Designing a minibinder for a Pedobacter duraquae phospholipase/carboxylesterase

The target, phospholipase/carboxylesterase from Pedobacter duraquae: MEHLKGDQLILHYLVRQSRVATKAPVLILLHGVGSNEHDLFRRAKQIPEEFLVVAARAPYQLGPDRFGWYEVDFSSGKPKINLEQAEKSRDVIRQFINQVVEKYEADAKQVFLAGFSQGAIMCYSAFLTYPKKLAGIAAWSGRLLEEVKEFAKPAASLASPGLFIAHGTKDEVLPIHYARDAYNYFSSLGITASYHEYDMPHALTNQVFDDFLAWLNQQRL

The starting binder: MIRFFLFENFEDGSIMIRIFMILAKLVSLISMLYDKNKEDLTEEEKRQVKKLKKEFREFRDDVDFL

A model of the two together, with the target as the first chain:
Amino acid sequence: MEHLKGDQLILHYLVRQSRVATKAPVLILLHGVGSNEHDLFRRAKQIPEEFLVVAARAPYQLGPDRFGWYEVDFSSGKPKINLEQAEKSRDVIRQFINQVVEKYEADAKQVFLAGFSQGAIMCYSAFLTYPKKLAGIAAWSGRLLEEVKEFAKPAASLASPGLFIAHGTKDEVLPIHYARDAYNYFSSLGITASYHEYDMPHALTNQVFDDFLAWLNQQRL
Amino acid sequence: MIRFFLFENFEDGSIMIRIFMILAKLVSLISMLYDKNKEDLTEEEKRQVKKLKKEFREFRDDVDFL
Repeated sequence: MEHLKGDQLILHYLVRQSRVATKAPVLILLHGVGSNEHDLFRRAKQIPEEFLVVAARAPYQLGPDRFGWYEVDFSSGKPKINLEQAEKSRDVIRQFINQVVEKYEADAKQVFLAGFSQGAIMCYSAFLTYPKKLAGIAAWSGRLLEEVKEFAKPAASLASPGLFIAHGTKDEVLPIHYARDAYNYFSSLGITASYHEYDMPHALTNQVFDDFLAWLNQQRL
Repeated sequence: MIRFFLFENFEDGSIMIRIFMILAKLVSLISMLYDKNKEDLTEEEKRQVKKLKKEFREFRDDVDFL
């Protein structure tokens, strides 16, 4: 039985230790809005044992055991995402990556981010703005924030890390066009994502996760 | 139980996001069930499902929850 450890760096997190003592590859999991670090961590046993698996808790508390990477502002009569919080969380994730690599003596060249929903949005934002920190990302049911594109690194920098995109064609939370828009955007920069559509709603199914694991294994090297 | 949640929902932005997520997931489920069963539905039932989906999607496209 794997020991669950709660700890805190710039973000609170759960960790599953790697069987590799030093220079382990890292998978950092980013949960969706209104969830917490336990949600995706339930899948840690399925990740290859060589990985240091880290499930981060988002910084903004929305209720008991409920967190988000940014809040929604209702003050103007229309809900609008808080772009300042999104930018801050993007930078906090960048700092968290450095702290995890240092604390666990992990391989800085083998850091992967994977996220669901709002966590996937943060993965896209990380990919665009600090691609050199990443070996790859997996975005499960996310979208690109238009506002982040103006801060995107040059296309040459975006070509090195792997990019996995998965989305449900019946997703009414984030409609399928968001995945297609992301795919087309990256293709226009000469970047080919591993792109997957599923006949499902807003969800992370076992089939999506199995396809992700196959992709993750391919990225190793 | 449902009425208790309604007392709390309309004063908290976090609650509104939760309501949105539930509604979107319900519309997704209805859409999937519609596709699997539509030859068993009356024309009125088909129209009501299409109307519900249209109304939700217009609302969703007018707001930014994610």

Every structure and every effect on binding described here comes from computation, not experiment.

1. Q: With the starting binder as the parent sequence, what do p.Phe20Tyr in helix 1 and p.Phe56Tyr and p.Arg60Ile in helix 2 do?

A: Predicted binding is much weaker. Binder Arg60 forms a salt bridge and backbone hydrogen bond with target Glu172 and rests against Pro175; uncharged Ile60 keeps none of this. Tyr56 gains a hydrogen bond to the Glu172 backbone, and residue 20 shifts from target Val173 to Phe74. The lost charge pair is a plausible cause, though not an isolated one.

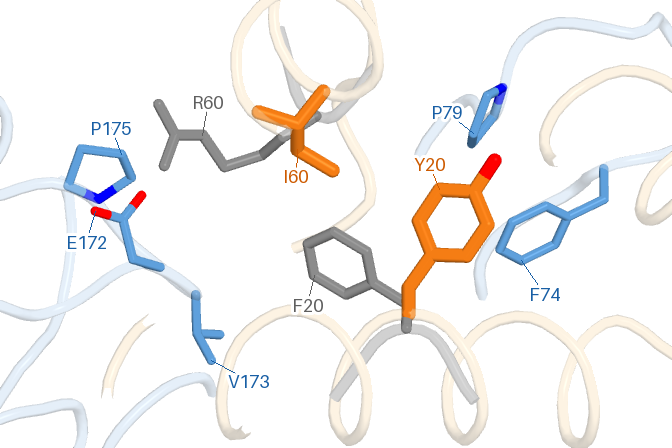
The p.Arg60Ile and p.Phe20Tyr mutations near target Phe74, Glu172 and Pro175, with old side chains gray, new ones orange and target residues blue. In every panel, a dashed line is a polar contact in that particular model; the text counts only contacts that most of the models share.

2. Q: How does a candidate with p.Ser28Trp in helix 1 and p.Arg60Met fare?

A: It ranks worse. Binder Ser28 hydrogen-bonds to the backbone of target Lys170 and Glu172, whereas bulky Trp28 only leans on Pro201. Met60 is long like arginine but neutral, and merely grazes Glu172. Binder Asp35 also loses its salt bridge to Lys170.

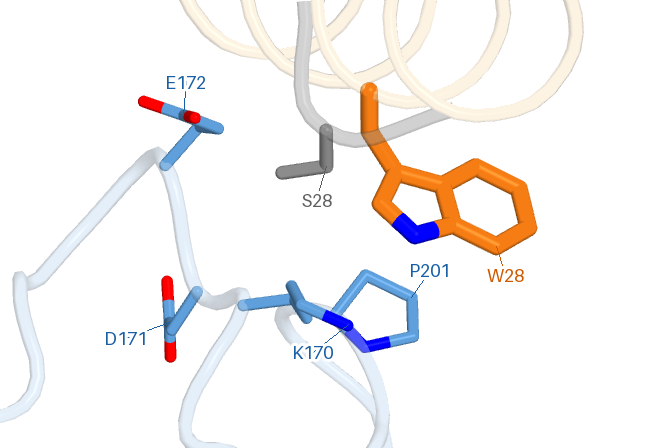
The p.Ser28Trp mutation beside target Lys170, Glu172 and Pro201.

3. Q: What follows from p.Gly13Trp, p.Ala24Arg and p.Ser31Asp, all in helix 1?

A: Computed binding goes down sharply, and no reliable bound structure emerges. In the parent sequence, Ala24 sits against target Glu172 and Val173, while Gly13 and Ser31 only brush target Phe74 and Lys170. The much larger tryptophan or arginine may not fit.

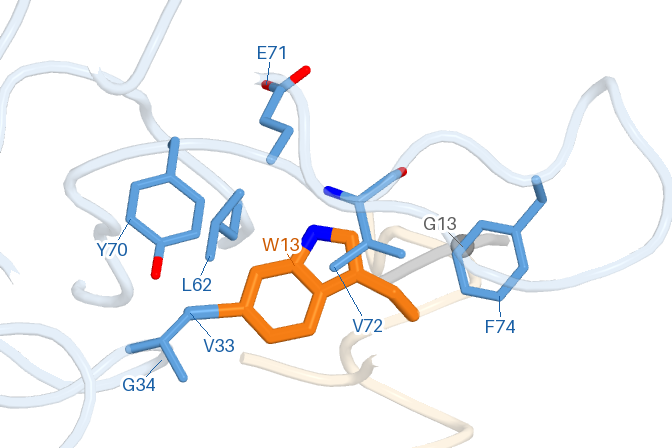
The p.Gly13Trp mutation near target Leu62, Val72 and Phe74.

4. Q: What is the effect of p.Ser14Tyr and p.Met32Val in helix 1?

A: Predicted binding is reduced. Binder Tyr14 lies against target Gly34, Leu62 and Arg66 but gives up serine's hydrogen bonds to Arg66 and the Leu62 backbone. Val32, shorter than methionine, still touches target Lys170 but misses Pro201. Extra packing at position 14 apparently does not offset these losses.

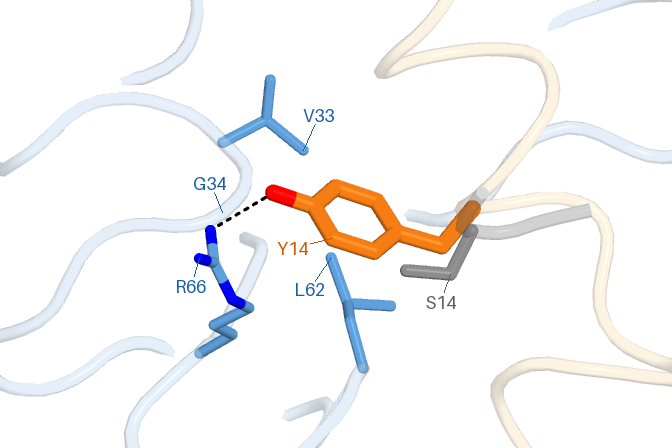
The p.Ser14Tyr mutation with target Gly34, Leu62 and Arg66.

5. Q: What happens with p.Ala24Pro in helix 1 and p.Arg57Asn in helix 2?

A: The candidate ranks far worse. Binder Pro24 keeps alanine's contacts with target Glu172 and Val173, but proline lacks the amide hydrogen a helix needs and may distort it. Short, neutral Asn57 loses arginine's salt bridge to Glu172. Either could be responsible.

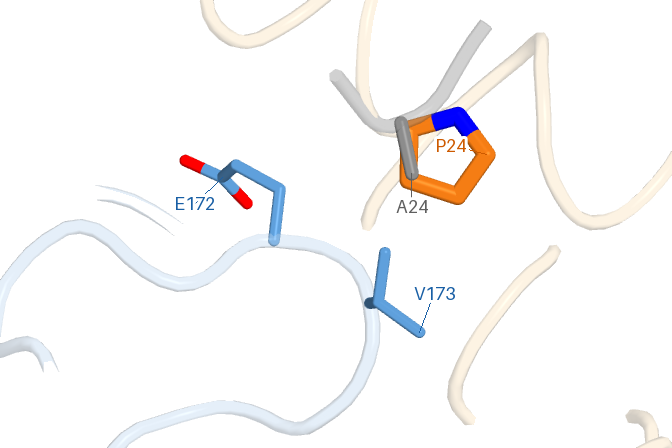
The p.Ala24Pro mutation next to target Glu172 and Val173.

6. Q: What comes of p.Met16Leu in helix 1 with p.Phe65Leu and p.Leu66Phe in the binder's C-terminal tail?

A: Predicted binding is essentially unchanged, so the parent sequence stays. Leu16 keeps target Phe74 and adds Pro79, while residue 65 trades those two for Val72. Phe66 retains target Val33 and Leu174 and adds Val173, but loses a backbone hydrogen bond to Arg143. These nonpolar surfaces seem to accept several hydrophobic shapes.

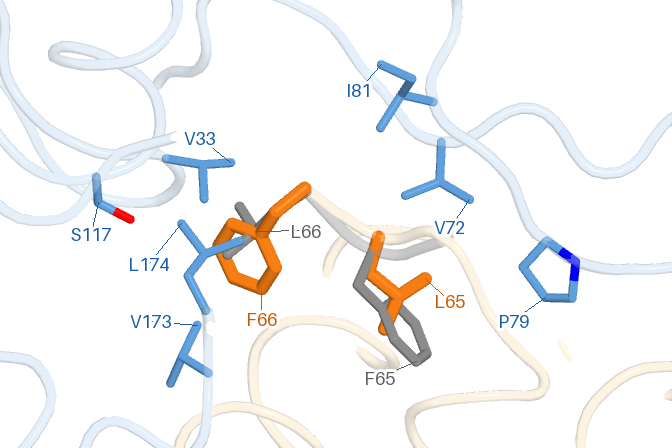
The p.Leu66Phe and p.Phe65Leu mutations among target Val33, Val72, Val173 and Leu174.

7. Q: Where do p.Met32Asn, p.Phe56Asn and p.Arg57Met leave the binder?

A: Predicted binding is much weaker, with no dependable placement on the target. In the parent sequence, Met32 touches target Lys170 and Pro201, and Arg57 pairs with Glu172, a salt bridge methionine cannot make. Phe56 hardly meets the target, so replacing it might instead disturb the binder's own fold.

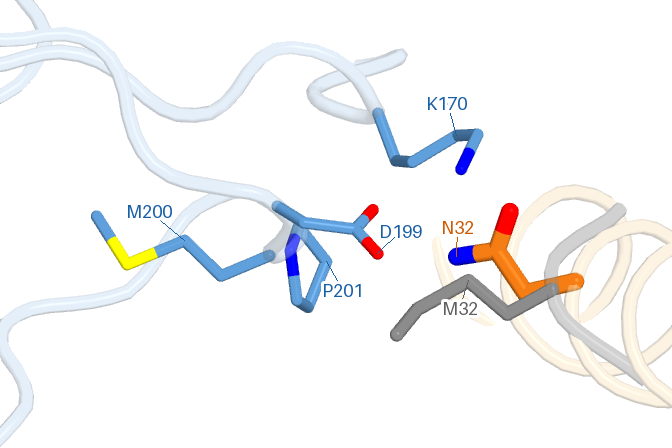
The p.Met32Asn mutation, laid onto the parent sequence's pose, near target Lys170 and Pro201.

8. Q: How do p.Met32Phe and p.Phe65Ala compare with the parent sequence?

A: Computed binding drops steeply. Binder Phe32 finds no lasting contact, and Ser28 loses its hydrogen bonds to the target backbone. Ala65 gives up the ring's packing against target Phe74 and Pro79. Since leucine was tolerated there, position 65 may need hydrophobic bulk more than aromaticity.

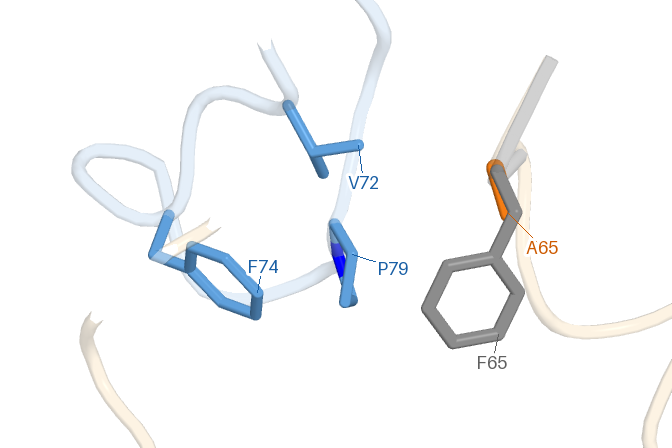
The p.Phe65Ala mutation facing target Val72, Phe74 and Pro79.

9. Q: What do p.Ile17Leu in helix 1, p.Lys53Val in helix 2 and p.Asp64Glu in the tail bring?

A: Predicted binding is improved, and this candidate becomes the parent sequence. Binder Glu64 keeps aspartate's salt bridge to target Arg143 and backbone hydrogen bond to Pro79, and adds hydrogen bonds to the backbone of Lys80 and Ile81. Its extra methylene may let the tail settle better along this loop. Residue 17 moves from target Val72 to Val33, and residue 53 has no stable target contact either way. Binder Arg60 loses its backbone hydrogen bond to Glu172 but keeps the salt bridge. No mutation can be credited alone.

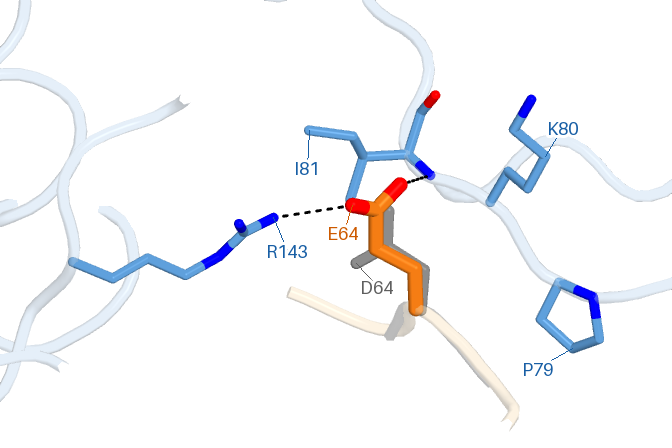
The p.Asp64Glu mutation with target Pro79, Lys80, Ile81 and Arg143.

10. Q: What results from p.Lys25His and p.Ser28Thr in helix 1?

A: The candidate ranks about the same and is not kept. Binder His25 meets target His202, where lysine only skimmed Val173. Thr28 touches Pro201 but drops serine's hydrogen bonds, and binder Met32 and Asp35 let go of target Lys170. Arg60 regains its hydrogen bond to the Glu172 backbone, so gains and losses may cancel.

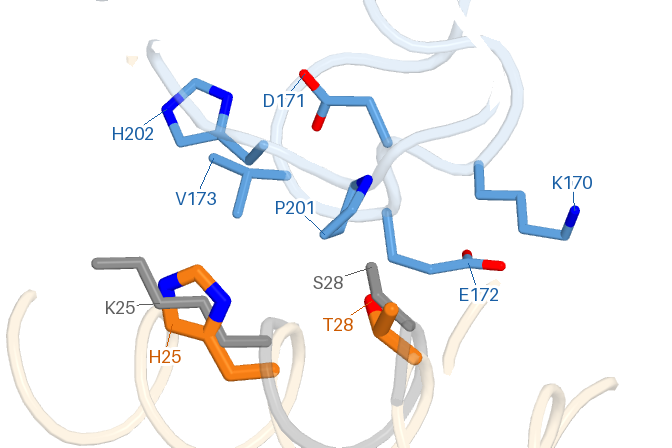
The p.Ser28Thr and p.Lys25His mutations near target Glu172, Pro201 and His202.

11. Q: How does the binder respond to p.Val27Tyr in helix 1 and p.Arg60Trp?

A: Computed binding goes far down, and the complex cannot be modelled with confidence. Binder Val27 and Arg60 both contact target Glu172 in the parent sequence. Large aromatic rings could crowd that residue, and tryptophan offers no charge to pair with it.

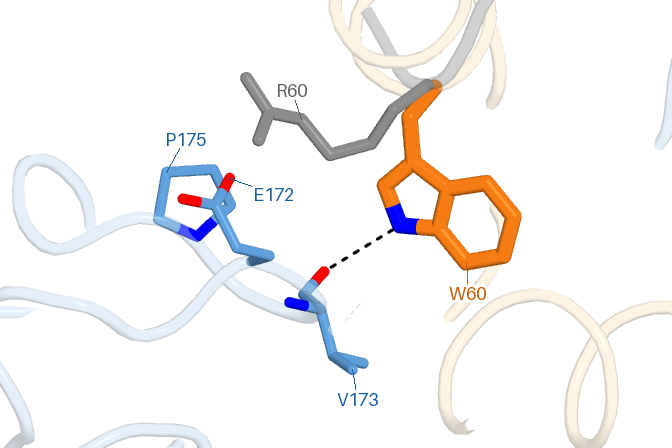
The p.Arg60Trp mutation by target Glu172, Val173 and Pro175.

12. Q: What do p.Ser14Asp and p.Met32Asp do in helix 1?

A: Predicted binding is stronger, and both pass into the new parent sequence. Binder Asp14 replaces serine's hydrogen bonds with a salt bridge to target Arg66 and packs against Leu62. Asp32 forms a salt bridge with target Lys170, taking over from binder Asp35. Matching acids to these basic residues probably explains the gain, though their separate shares are unknown.

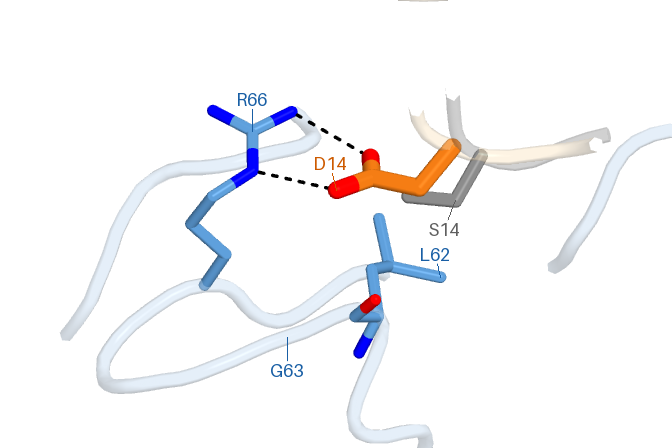
The p.Ser14Asp mutation beside target Leu62 and Arg66.

13. Q: How does a candidate carrying p.Met16Gln and p.Phe65Met rank?

A: Predicted binding holds about level, and the parent sequence is retained. Binder Gln16 lies against target Phe74 as methionine did, so this contact seems to tolerate a polar tip. Met65 loses target Val72 but still covers Phe74 and Pro79, again suggesting that a ring is optional.

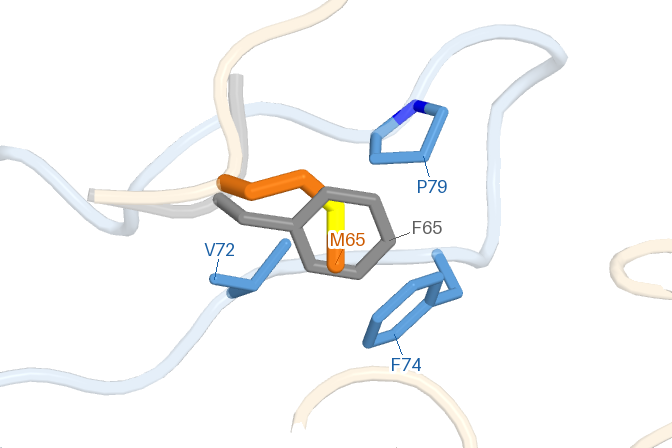
The p.Phe65Met mutation against target Val72, Phe74 and Pro79.

14. Q: What follows from p.Phe20Leu, p.Ala24Glu and p.Asp32Val in helix 1?

A: Predicted binding is greatly reduced. Binder Glu24 keeps alanine's contacts but brings negative charge close to target Asp171, probably causing repulsion. Val32 forfeits the salt bridge to target Lys170, and binder Ser28 loses its hydrogen bond there. Leu20 touches target Phe74, while binder Phe65 slips off it.

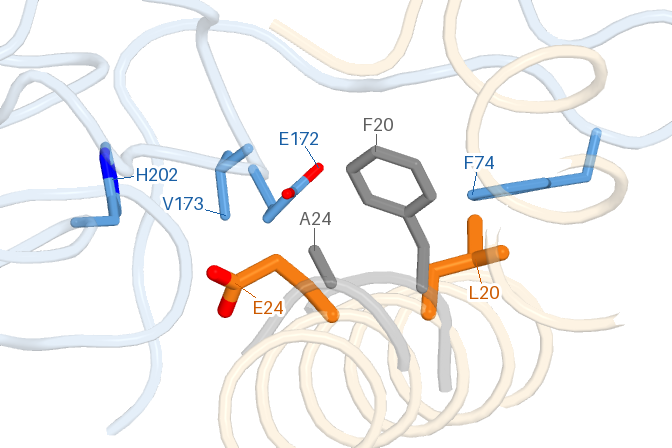
The p.Ala24Glu and p.Phe20Leu mutations near target Phe74, Glu172 and Val173.

15. Q: What is the effect of p.Asp14Ile, p.Ser28Asn and p.Arg60Tyr?

A: This candidate ranks far worse and yields no trustworthy complex. Neutral Ile14 and Tyr60 cannot make the parent sequence's salt bridges to target Arg66 and Glu172, a likely cause. Asn28 may also be too large for serine's place against the target backbone.

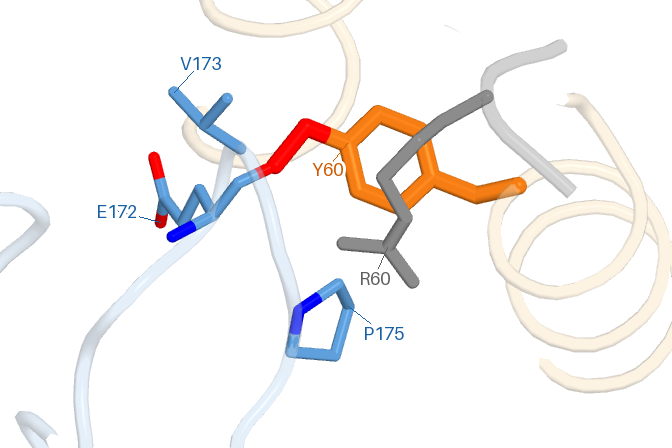
The p.Arg60Tyr mutation near target Glu172, Val173 and Pro175.

The best design overall is candidate 12, which carries p.Ser14Asp, p.Ile17Leu, p.Met32Asp, p.Lys53Val and p.Asp64Glu. It ranks better than the start, and its interface is predicted with confidence.

Its sequence: MIRFFLFENFEDGDIMLRIFMILAKLVSLISDLYDKNKEDLTEEEKRQVKKLVKEFREFRDDVEFL

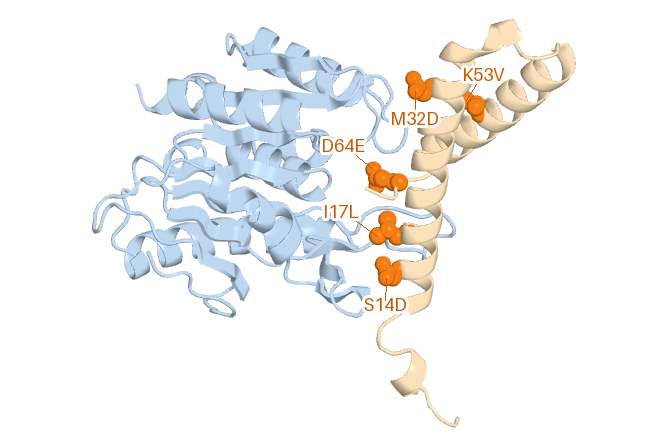
The final complex, with the target pale blue, the binder pale orange and side chains that differ from the start as orange spheres.

What does this target want from a binder? Mutations were always tested in groups, so preferences at single positions are inferences. The predictions favor complementary charges: aspartates at binder positions 14 and 32 for target Arg66 and Lys170, glutamate at 64 for Arg143, and arginines at 57 and 60 for Glu172. Binder Asp62, never varied, pairs with target Lys78.

They also favor compact side chains at binder positions 24, 27 and 28, against the target loop from Lys170 to Val173. Hydrophobic residues suit positions 17, 21, 65 and 66, which cover target Val33, Val72, Phe74, Pro79, Val173 and Leu174. Position 65 accepts phenylalanine, leucine or methionine, and position 16 accepts methionine, leucine or glutamine.

The predictions argue against removing Arg57 or Arg60, placing a large, charged or helix-breaking residue at 24, adding aromatic bulk at 13, 14, 27, 28 or 32, and shrinking residue 65 to alanine.